# Side-chain requirements of a minibinder against PqqD

This site on coenzyme PQQ synthesis protein D (PqqD) from Eubacteriales poses a mixed chemical problem. A binder must satisfy the backbone hydrogen bonds of an exposed strand, cover hydrophobic patches on either side, and accommodate nearby charges. All structures and binding outcomes here are computed predictions, not experimental measurements.

Target sequence: MAKSKQENYLDFVPVPNPKNSWSEDDKGIVTIDMVHRGFYASIAQKFFHTPRVSHIALDEYGSFLWKEIDGVQSVGDLARKMKAQFGDKAEPLYDRLVKYMQILHNNEFILFVGKDKVKP

Starting binder, 88 residues: SESDDEKIKRLLKLFSKLSPEDKADFVFFLAQTVAELEAEEAGEEEYTAVLSVPDNFDEIAEELLEKIKEKGGSFEPAFVFIEAKLNQ

In silico complex, binder last:
Amino acid sequence: MAKSKQENYLDFVPVPNPKNSWSEDDKGIVTIDMVHRGFYASIAQKFFHTPRVSHIALDEYGSFLWKEIDGVQSVGDLARKMKAQFGDKAEPLYDRLVKYMQILHNNEFILFVGKDKVKP
Amino acid sequence: SESDDEKIKRLLKLFSKLSPEDKADFVFFLAQTVAELEAEEAGEEEYTAVLSVPDNFDEIAEELLEKIKEKGGSFEPAFVFIEAKLNQ
Repeated sequence: MAKSKQENYLDFVPVPNPKNSWSEDDKGIVTIDMVHRGFYASIAQKFFHTPRVSHIALDEYGSFLWKEIDGVQSVGDLARKMKAQFGDKAEPLYDRLVKYMQILHNNEFILFVGKDKVKP
Repeated sequence: SESDDEKIKRLLKLFSKLSPEDKADFVFFLAQTVAELEAEEAGEEEYTAVLSVPDNFDEIAEELLEKIKEKGGSFEPAFVFIEAKLNQ
């Protein structure tokens, strides 16, 4: 049952942020080239001697999820595909998916259609 | 005067106060810190950190903190991150 004052997160539609390139290896593992912006970079610059370029490798769960994110499928659609792909290994399905989506969004790897603006 | 083991215990206590989502964010922050230390040790301009969402964030957080200790890294980035999350 939908809550009267809250948007249903399952209806949110993620899309890859176009500022981050990515690649896939021969095992299907996705690596995202992270643009040096964000909370980690702002802290790390105070404690490391030289700037580093970062690459973020996704695990098998995240790699599958990433490749399904297309700006059309909702979070609910993605949850269903994750269950179909991983079965019981995806459990607790919704909880894990939400955590993954939060990390992807907080690091600007994804945007939510109609919630975020694309920045140049 | 605070030993590395005491810093780890203090960080794990703060970690226990985080929401599940912020725990995931913190573990990812630690993975990046370890990867940065590995790159610095190797003299590399680039690093790769792994993003995962396992069932056992508590164990993973402790493992990553122990890796920071093993590499002689600073725990201050972790304290800055976790205190910012707890104060938002």

The binder pairs its strand with target residues V53 to D59 and lays helices 2 and 4 against the flanking surfaces. Each mutant is compared with its parent, the best design so far. All changes are in the binder, and target residues are labelled as such.

## Helix 2 and the flanking patches

The first mutant combines P20→E and T33→L in helix 2, where P20 grazes target K99 and T33 grazes target Y40 and F48. It is predicted to perform better than the parent, and both changes are kept. E20 forms a salt bridge with target K99, L33 rests against target F48, and binder E36 gains a hydrogen bond to target Y40 and a salt bridge to target R52. Either charge pairing or fuller hydrophobic cover could be responsible.

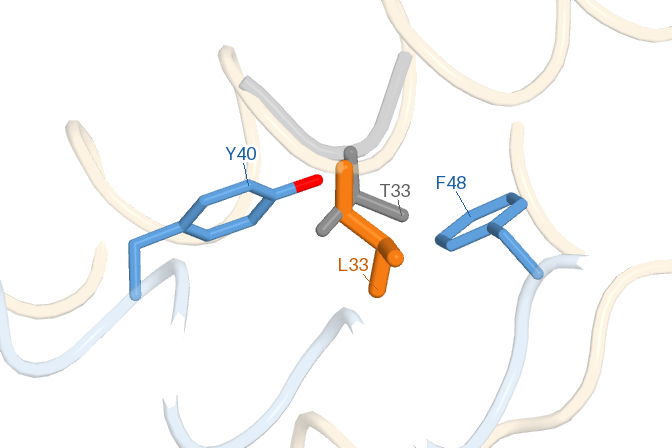
T33→L is shown beside target Y40 and F48, with the old side chain gray, the new one orange and target residues blue. Only one of the repeated predictions is pictured each time, with dashes for its possible hydrogen bonds; the text follows the consensus of the predictions, so the two can differ.

L51→F alters a strand residue lying against target L58, Y100 and I103, while E76→Q alters a helix 4 contact with target F47. The pair severely compromises predicted affinity. F51 keeps those neighbours but loses a backbone hydrogen bond to target Y100, and Q76 retains its contact. The ring may fit poorly where leucine sat.

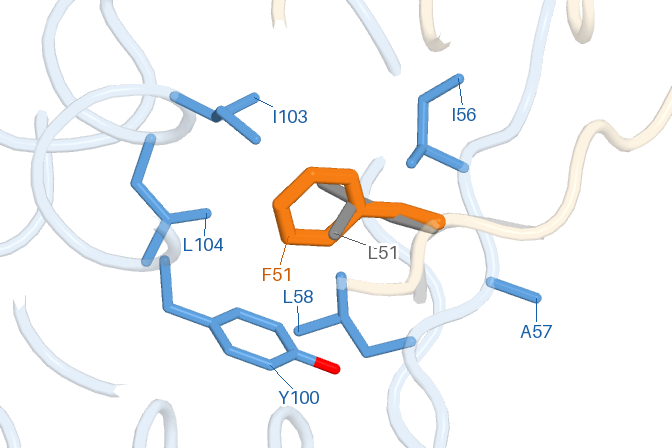
L51→F is shown with target L58, Y100 and I103.

S52→V replaces a loop residue touching target D59, and A84→G a helix 4 residue just reaching target F39. The mutant binds far worse in the prediction. V52 makes little contact with target D59, and binder E36 loses its polar partners. Valine may suit an acidic neighbour poorly, or glycine may loosen the helix.

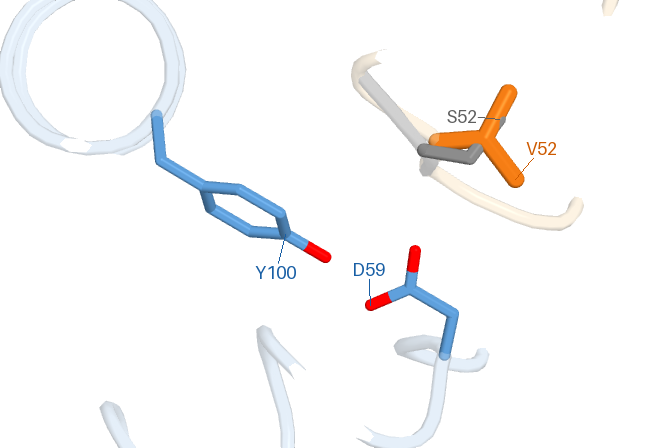
S52→V is shown with target D59 and Y100.

F28→Y and E36→P both fall in helix 2, where F28 covers target I56 and I103 and E36 engages target Y40, F48 and R52. Predicted performance is far below the parent's. No reliable bound arrangement emerges, so new contacts cannot be assigned. Proline probably disrupts the helix, and the tyrosine hydroxyl may be costly to bury.

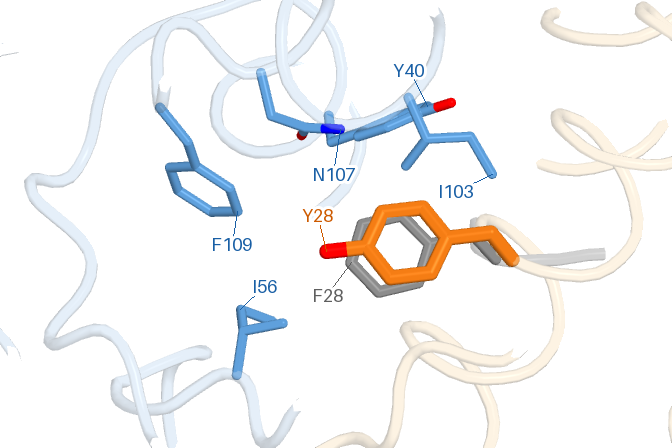
F28→Y is shown with target Y40, I56 and I103.

E20→D and E36→N shorten the side chains that form salt bridges with target K99 and R52, respectively. Together they reduce predicted affinity. Both bridges disappear: D20 still touches target K99, but N36 only skims target F48, T50 and P51. Lost reach, or lost charge at position 36, is a plausible cause.

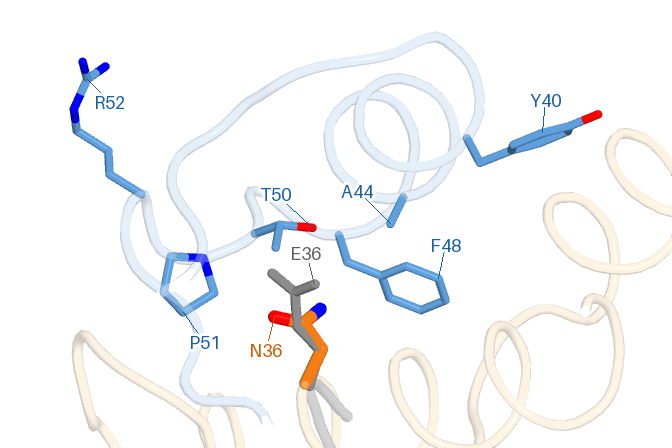
E36→N is shown with target Y40, F48 and R52.

## The paired strand and its neighbours

A39→L enlarges a helix 2 residue at the fringe of target R52, and L51→K replaces the leucine against target L58, Y100 and I103. Modelled binding is far worse. The complex has no dependable geometry, most likely because lysine brings a charge into a hydrophobic pocket.

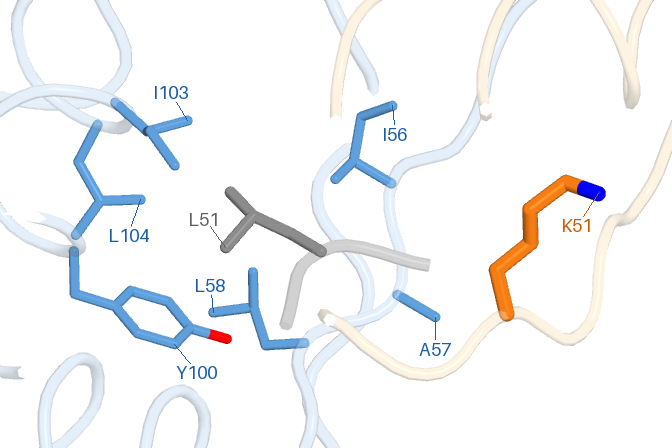
L51→K is laid onto the parent's pose beside target L58, Y100 and I103.

A39→Y changes the same fringe residue, alongside A49→N, where the alanine backbone pairs with target H55 and A57. This mutant is predicted to perform far worse than the parent. The pairing survives and Y39 reaches target P51, but binder Q32 and E36 lose contacts with target Y40. Either larger side chain could be displacing helix 2.

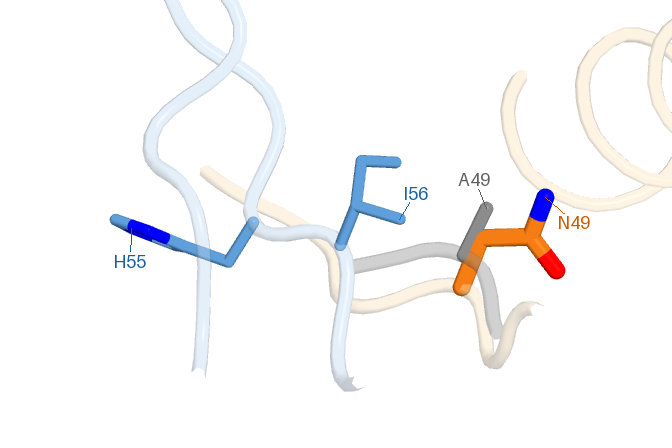
A49→N is shown with target H55 and I56.

L51→M varies the pocket leucine, and F81→W enlarges a helix 4 ring resting on target F39 and I43. The changes lower computed affinity. W81 keeps both partners, while M51 adds target L104 but gives up the backbone hydrogen bond to target Y100. Binder E40 also leaves target F48 and R52, suggesting that extra reach does not ensure a better overall fit.

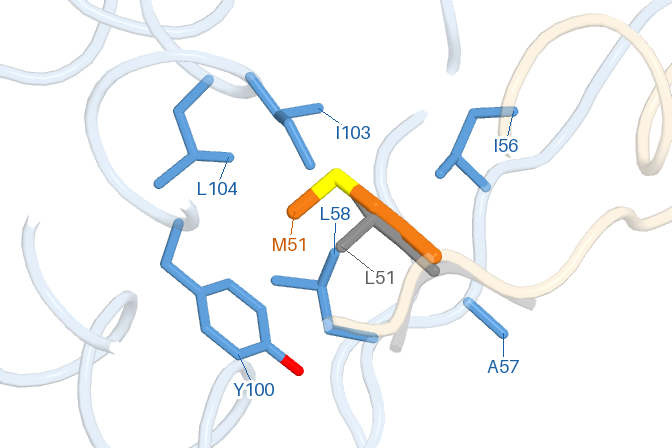
L51→M is shown with target L58, Y100, I103 and L104.

E46→L replaces a strand residue that touches target V53 and hydrogen-bonds to target H55, and A84→L adds bulk near target F39. The mutant is expected to bind far worse. L46 meets target P51 and V53 but cannot make the hydrogen bond, and L84 only brushes target I43. That lost bond, with helix 2 contacts lost at target K99 and Q102, may explain the decline.

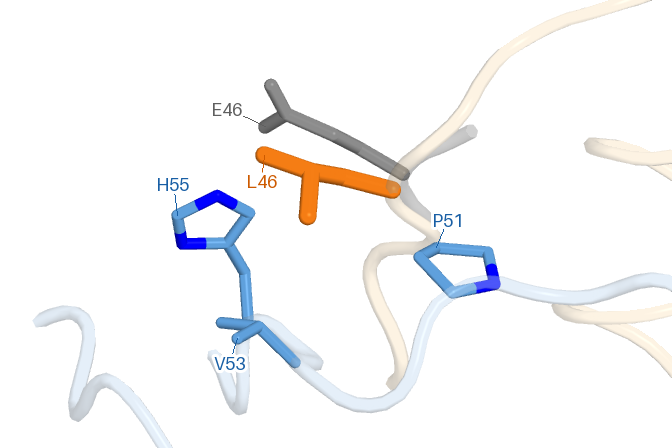
E46→L is shown with target P51, V53 and H55.

## Around target R52 and Y100

F29→I removes a ring from target Y40 and I43, while E36→R reverses the charge facing target R52. The mutant performs worse than the parent in the prediction. I29 retains only target Y40, and R36 only target F48. Binder E44 and E45 also lose backbone bonds to the target strand, consistent with repulsion near the target arginine.

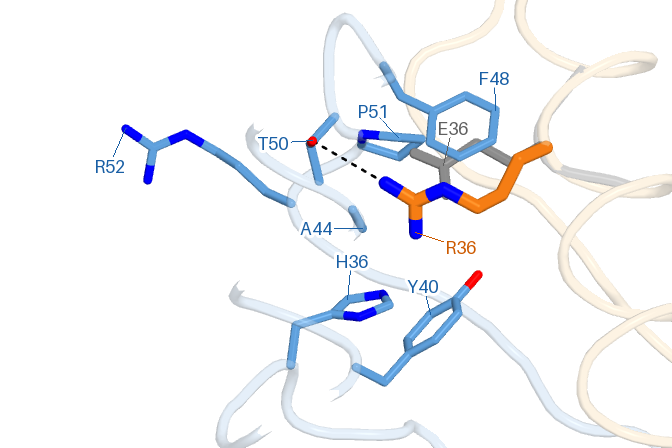
E36→R is shown with target Y40, F48 and R52.

E36→K reverses the same charge, and V53→N alters a binder loop residue nestled against target R96, K99 and Y100. Predicted affinity falls sharply. K36 hydrogen-bonds to the backbone of target F48 but lacks the salt bridge, while N53 leaves target K99 and gains target D59 and Y61. The new contacts apparently cannot replace the acid, the nonpolar valine, or both.

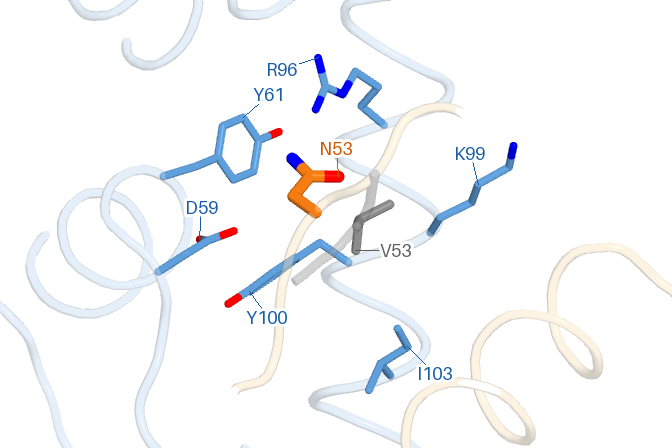
Binder V53→N is shown with target D59, Y61, R96, K99 and Y100.

L51→F returns to the pocket at target L58, Y100 and I103, now with S74→D in a loop that skirts target F47. Computed binding is far worse. D74 stays peripheral, whereas F51 loses target L58 and the hydrogen bond to target Y100. A similar outcome with different companion changes points to the phenylalanine, without isolating it.

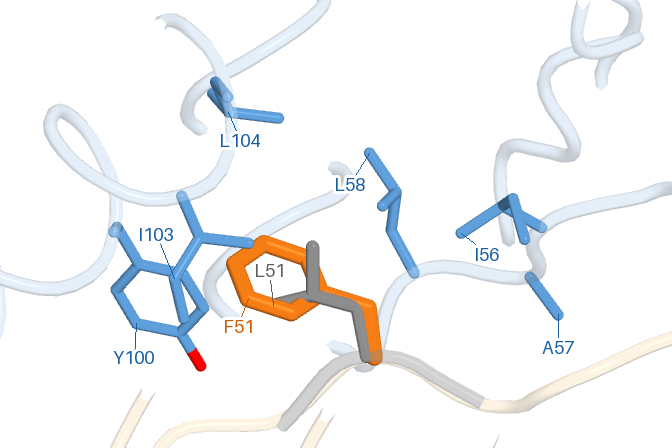
L51→F is shown with target I56, L58, Y100 and I103.

## The strand entry and the face of helix 2

E45→D shortens a loop residue whose backbone pairs with target V53, and A84→S adds a hydroxyl at the margin of target F39. The mutant is predicted to outperform the parent, and both changes carry forward. Each position keeps its previous contacts, and binder Y47 gains a hydrogen bond to target S54. Contacts at the changed positions do not explain the gain.

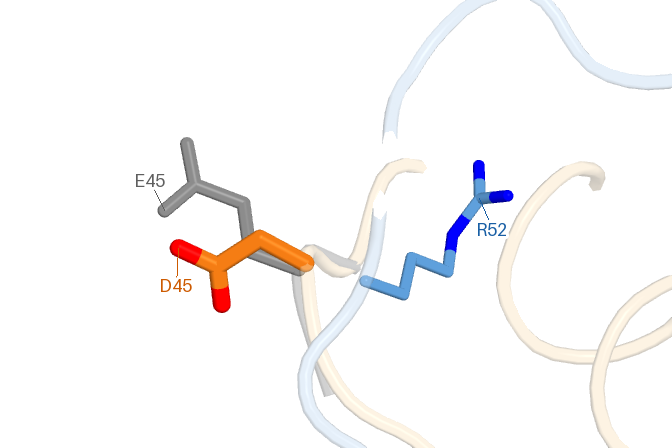
E45→D is shown with target R52.

Q32→S trims a helix 2 residue lying on target Y40 and I56, while L51→K again replaces the pocket leucine. The pair greatly weakens predicted affinity. No trustworthy placement of the binder results, as with the earlier lysine mutant. Buried charge is again the likely cause, although the smaller serine may contribute.

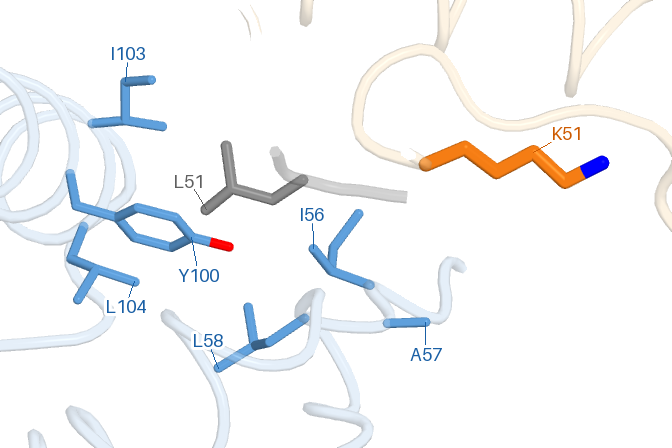
L51→K is overlaid on the parent's pose with target L58, Y100 and I103.

E40→L replaces a helix 2 acid that touches target F48 and forms a salt bridge with target R52, and D45→P alters the backbone partner of target V53. The mutant is predicted to bind far worse. L40 keeps only target F48, and P45 trades its pairing for a backbone bond to target R52. The missing charge and proline's constrained backbone, which lacks an amide hydrogen, are both plausible causes.

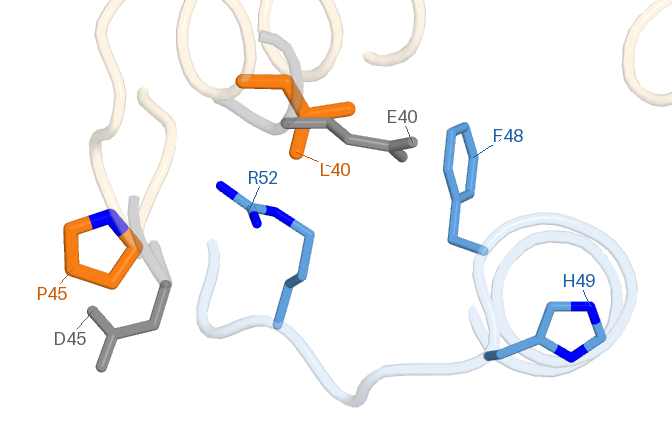
E40→L and D45→P are shown with target F48, H49 and R52.

## The rim of the interface

E21→Q neutralizes a helix 2 residue touching target Q102, and V27→I enlarges one with no consistent target contact. Predicted performance exceeds the parent's, and both changes are retained. Q21 adds contact with target K99, including a hydrogen bond to its backbone, and binder L51 reaches target L104. The amide may fit better, or I27, still away from the target, may adjust internal packing. Binder E20 loses its salt bridge, which therefore appears dispensable.

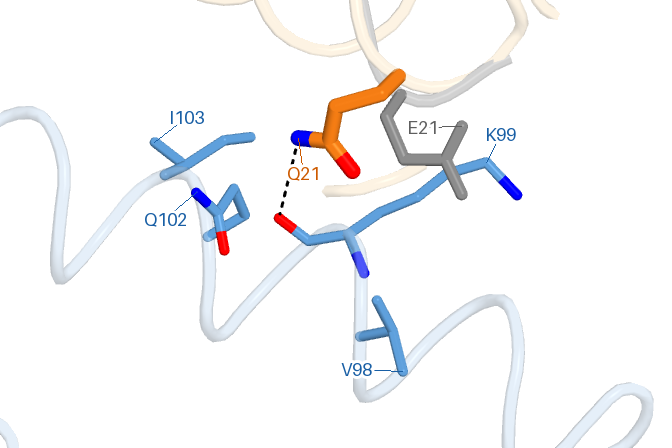
E21→Q is shown with target K99 and Q102.

E46→Q neutralizes the residue against target V53 and H55, and E76→G removes a side chain from target F47. The changes leave predicted affinity about the same, and the parent stays. Q46 preserves the hydrogen bond to target H55, while G76 scarcely reaches target F47. Hydrogen bonding thus seems more important than charge at position 46.

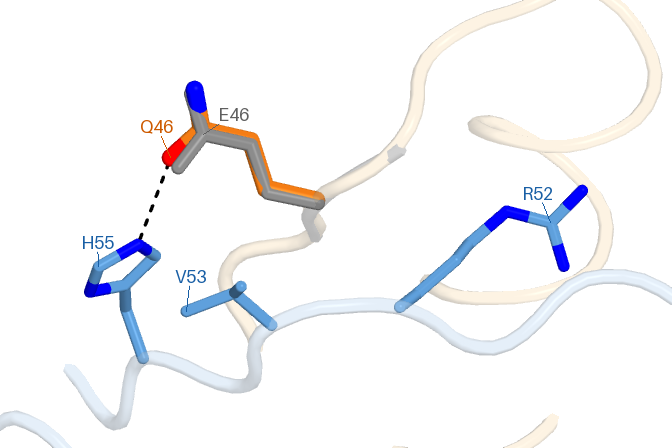
E46→Q is shown with target R52, V53 and H55.

## The whole interface

The best design carries P20→E, E21→Q, V27→I, T33→L, E45→D and A84→S. It is predicted to bind far better than the starting design, with a confidently modelled interface.

Final sequence: SESDDEKIKRLLKLFSKLSEQDKADFIFFLAQLVAELEAEEAGEDEYTAVLSVPDNFDEIAEELLEKIKEKGGSFEPAFVFIESKLNQ

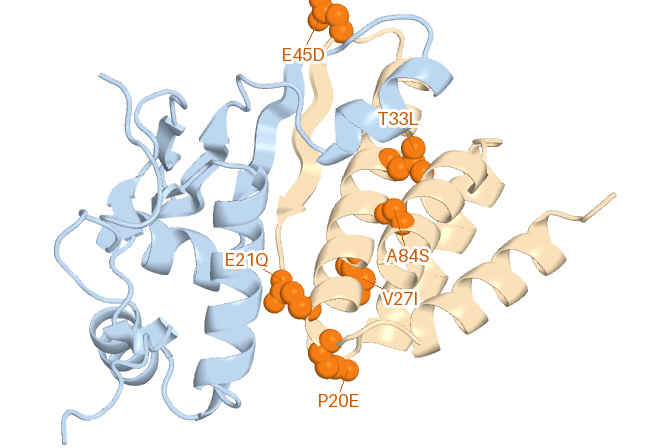
The final complex is shown with the target pale blue, the binder pale orange and side chains that differ from the start as orange spheres.

Because every mutant carries two changes, preferences at single positions remain inferences. The predictions favor a binder whose backbone at positions 45, 47, 49 and 51 pairs with the target strand, with leucine at 51 filling the pocket of target L58, Y100, I103 and L104. They favor hydrophobic binder residues on both flanks: F28 and V53 toward the target helix bearing Y100 and I103, and F29, L33 and F81 over target F39, Y40, I43 and F48.

Among polar binder residues, the predictions favor glutamates at 36 and 40 facing target R52, a hydrogen-bonding side chain at 46 for target H55, and glutamine at 21 beside target K99. Small residues suit binder positions 39 and 49, and serine or alanine suits 84. The predictions disfavor charged, aromatic or unbranched replacements for L51, positive charge at 36, proline at 36 or 45, and nonpolar replacements at 40, 46 or 52.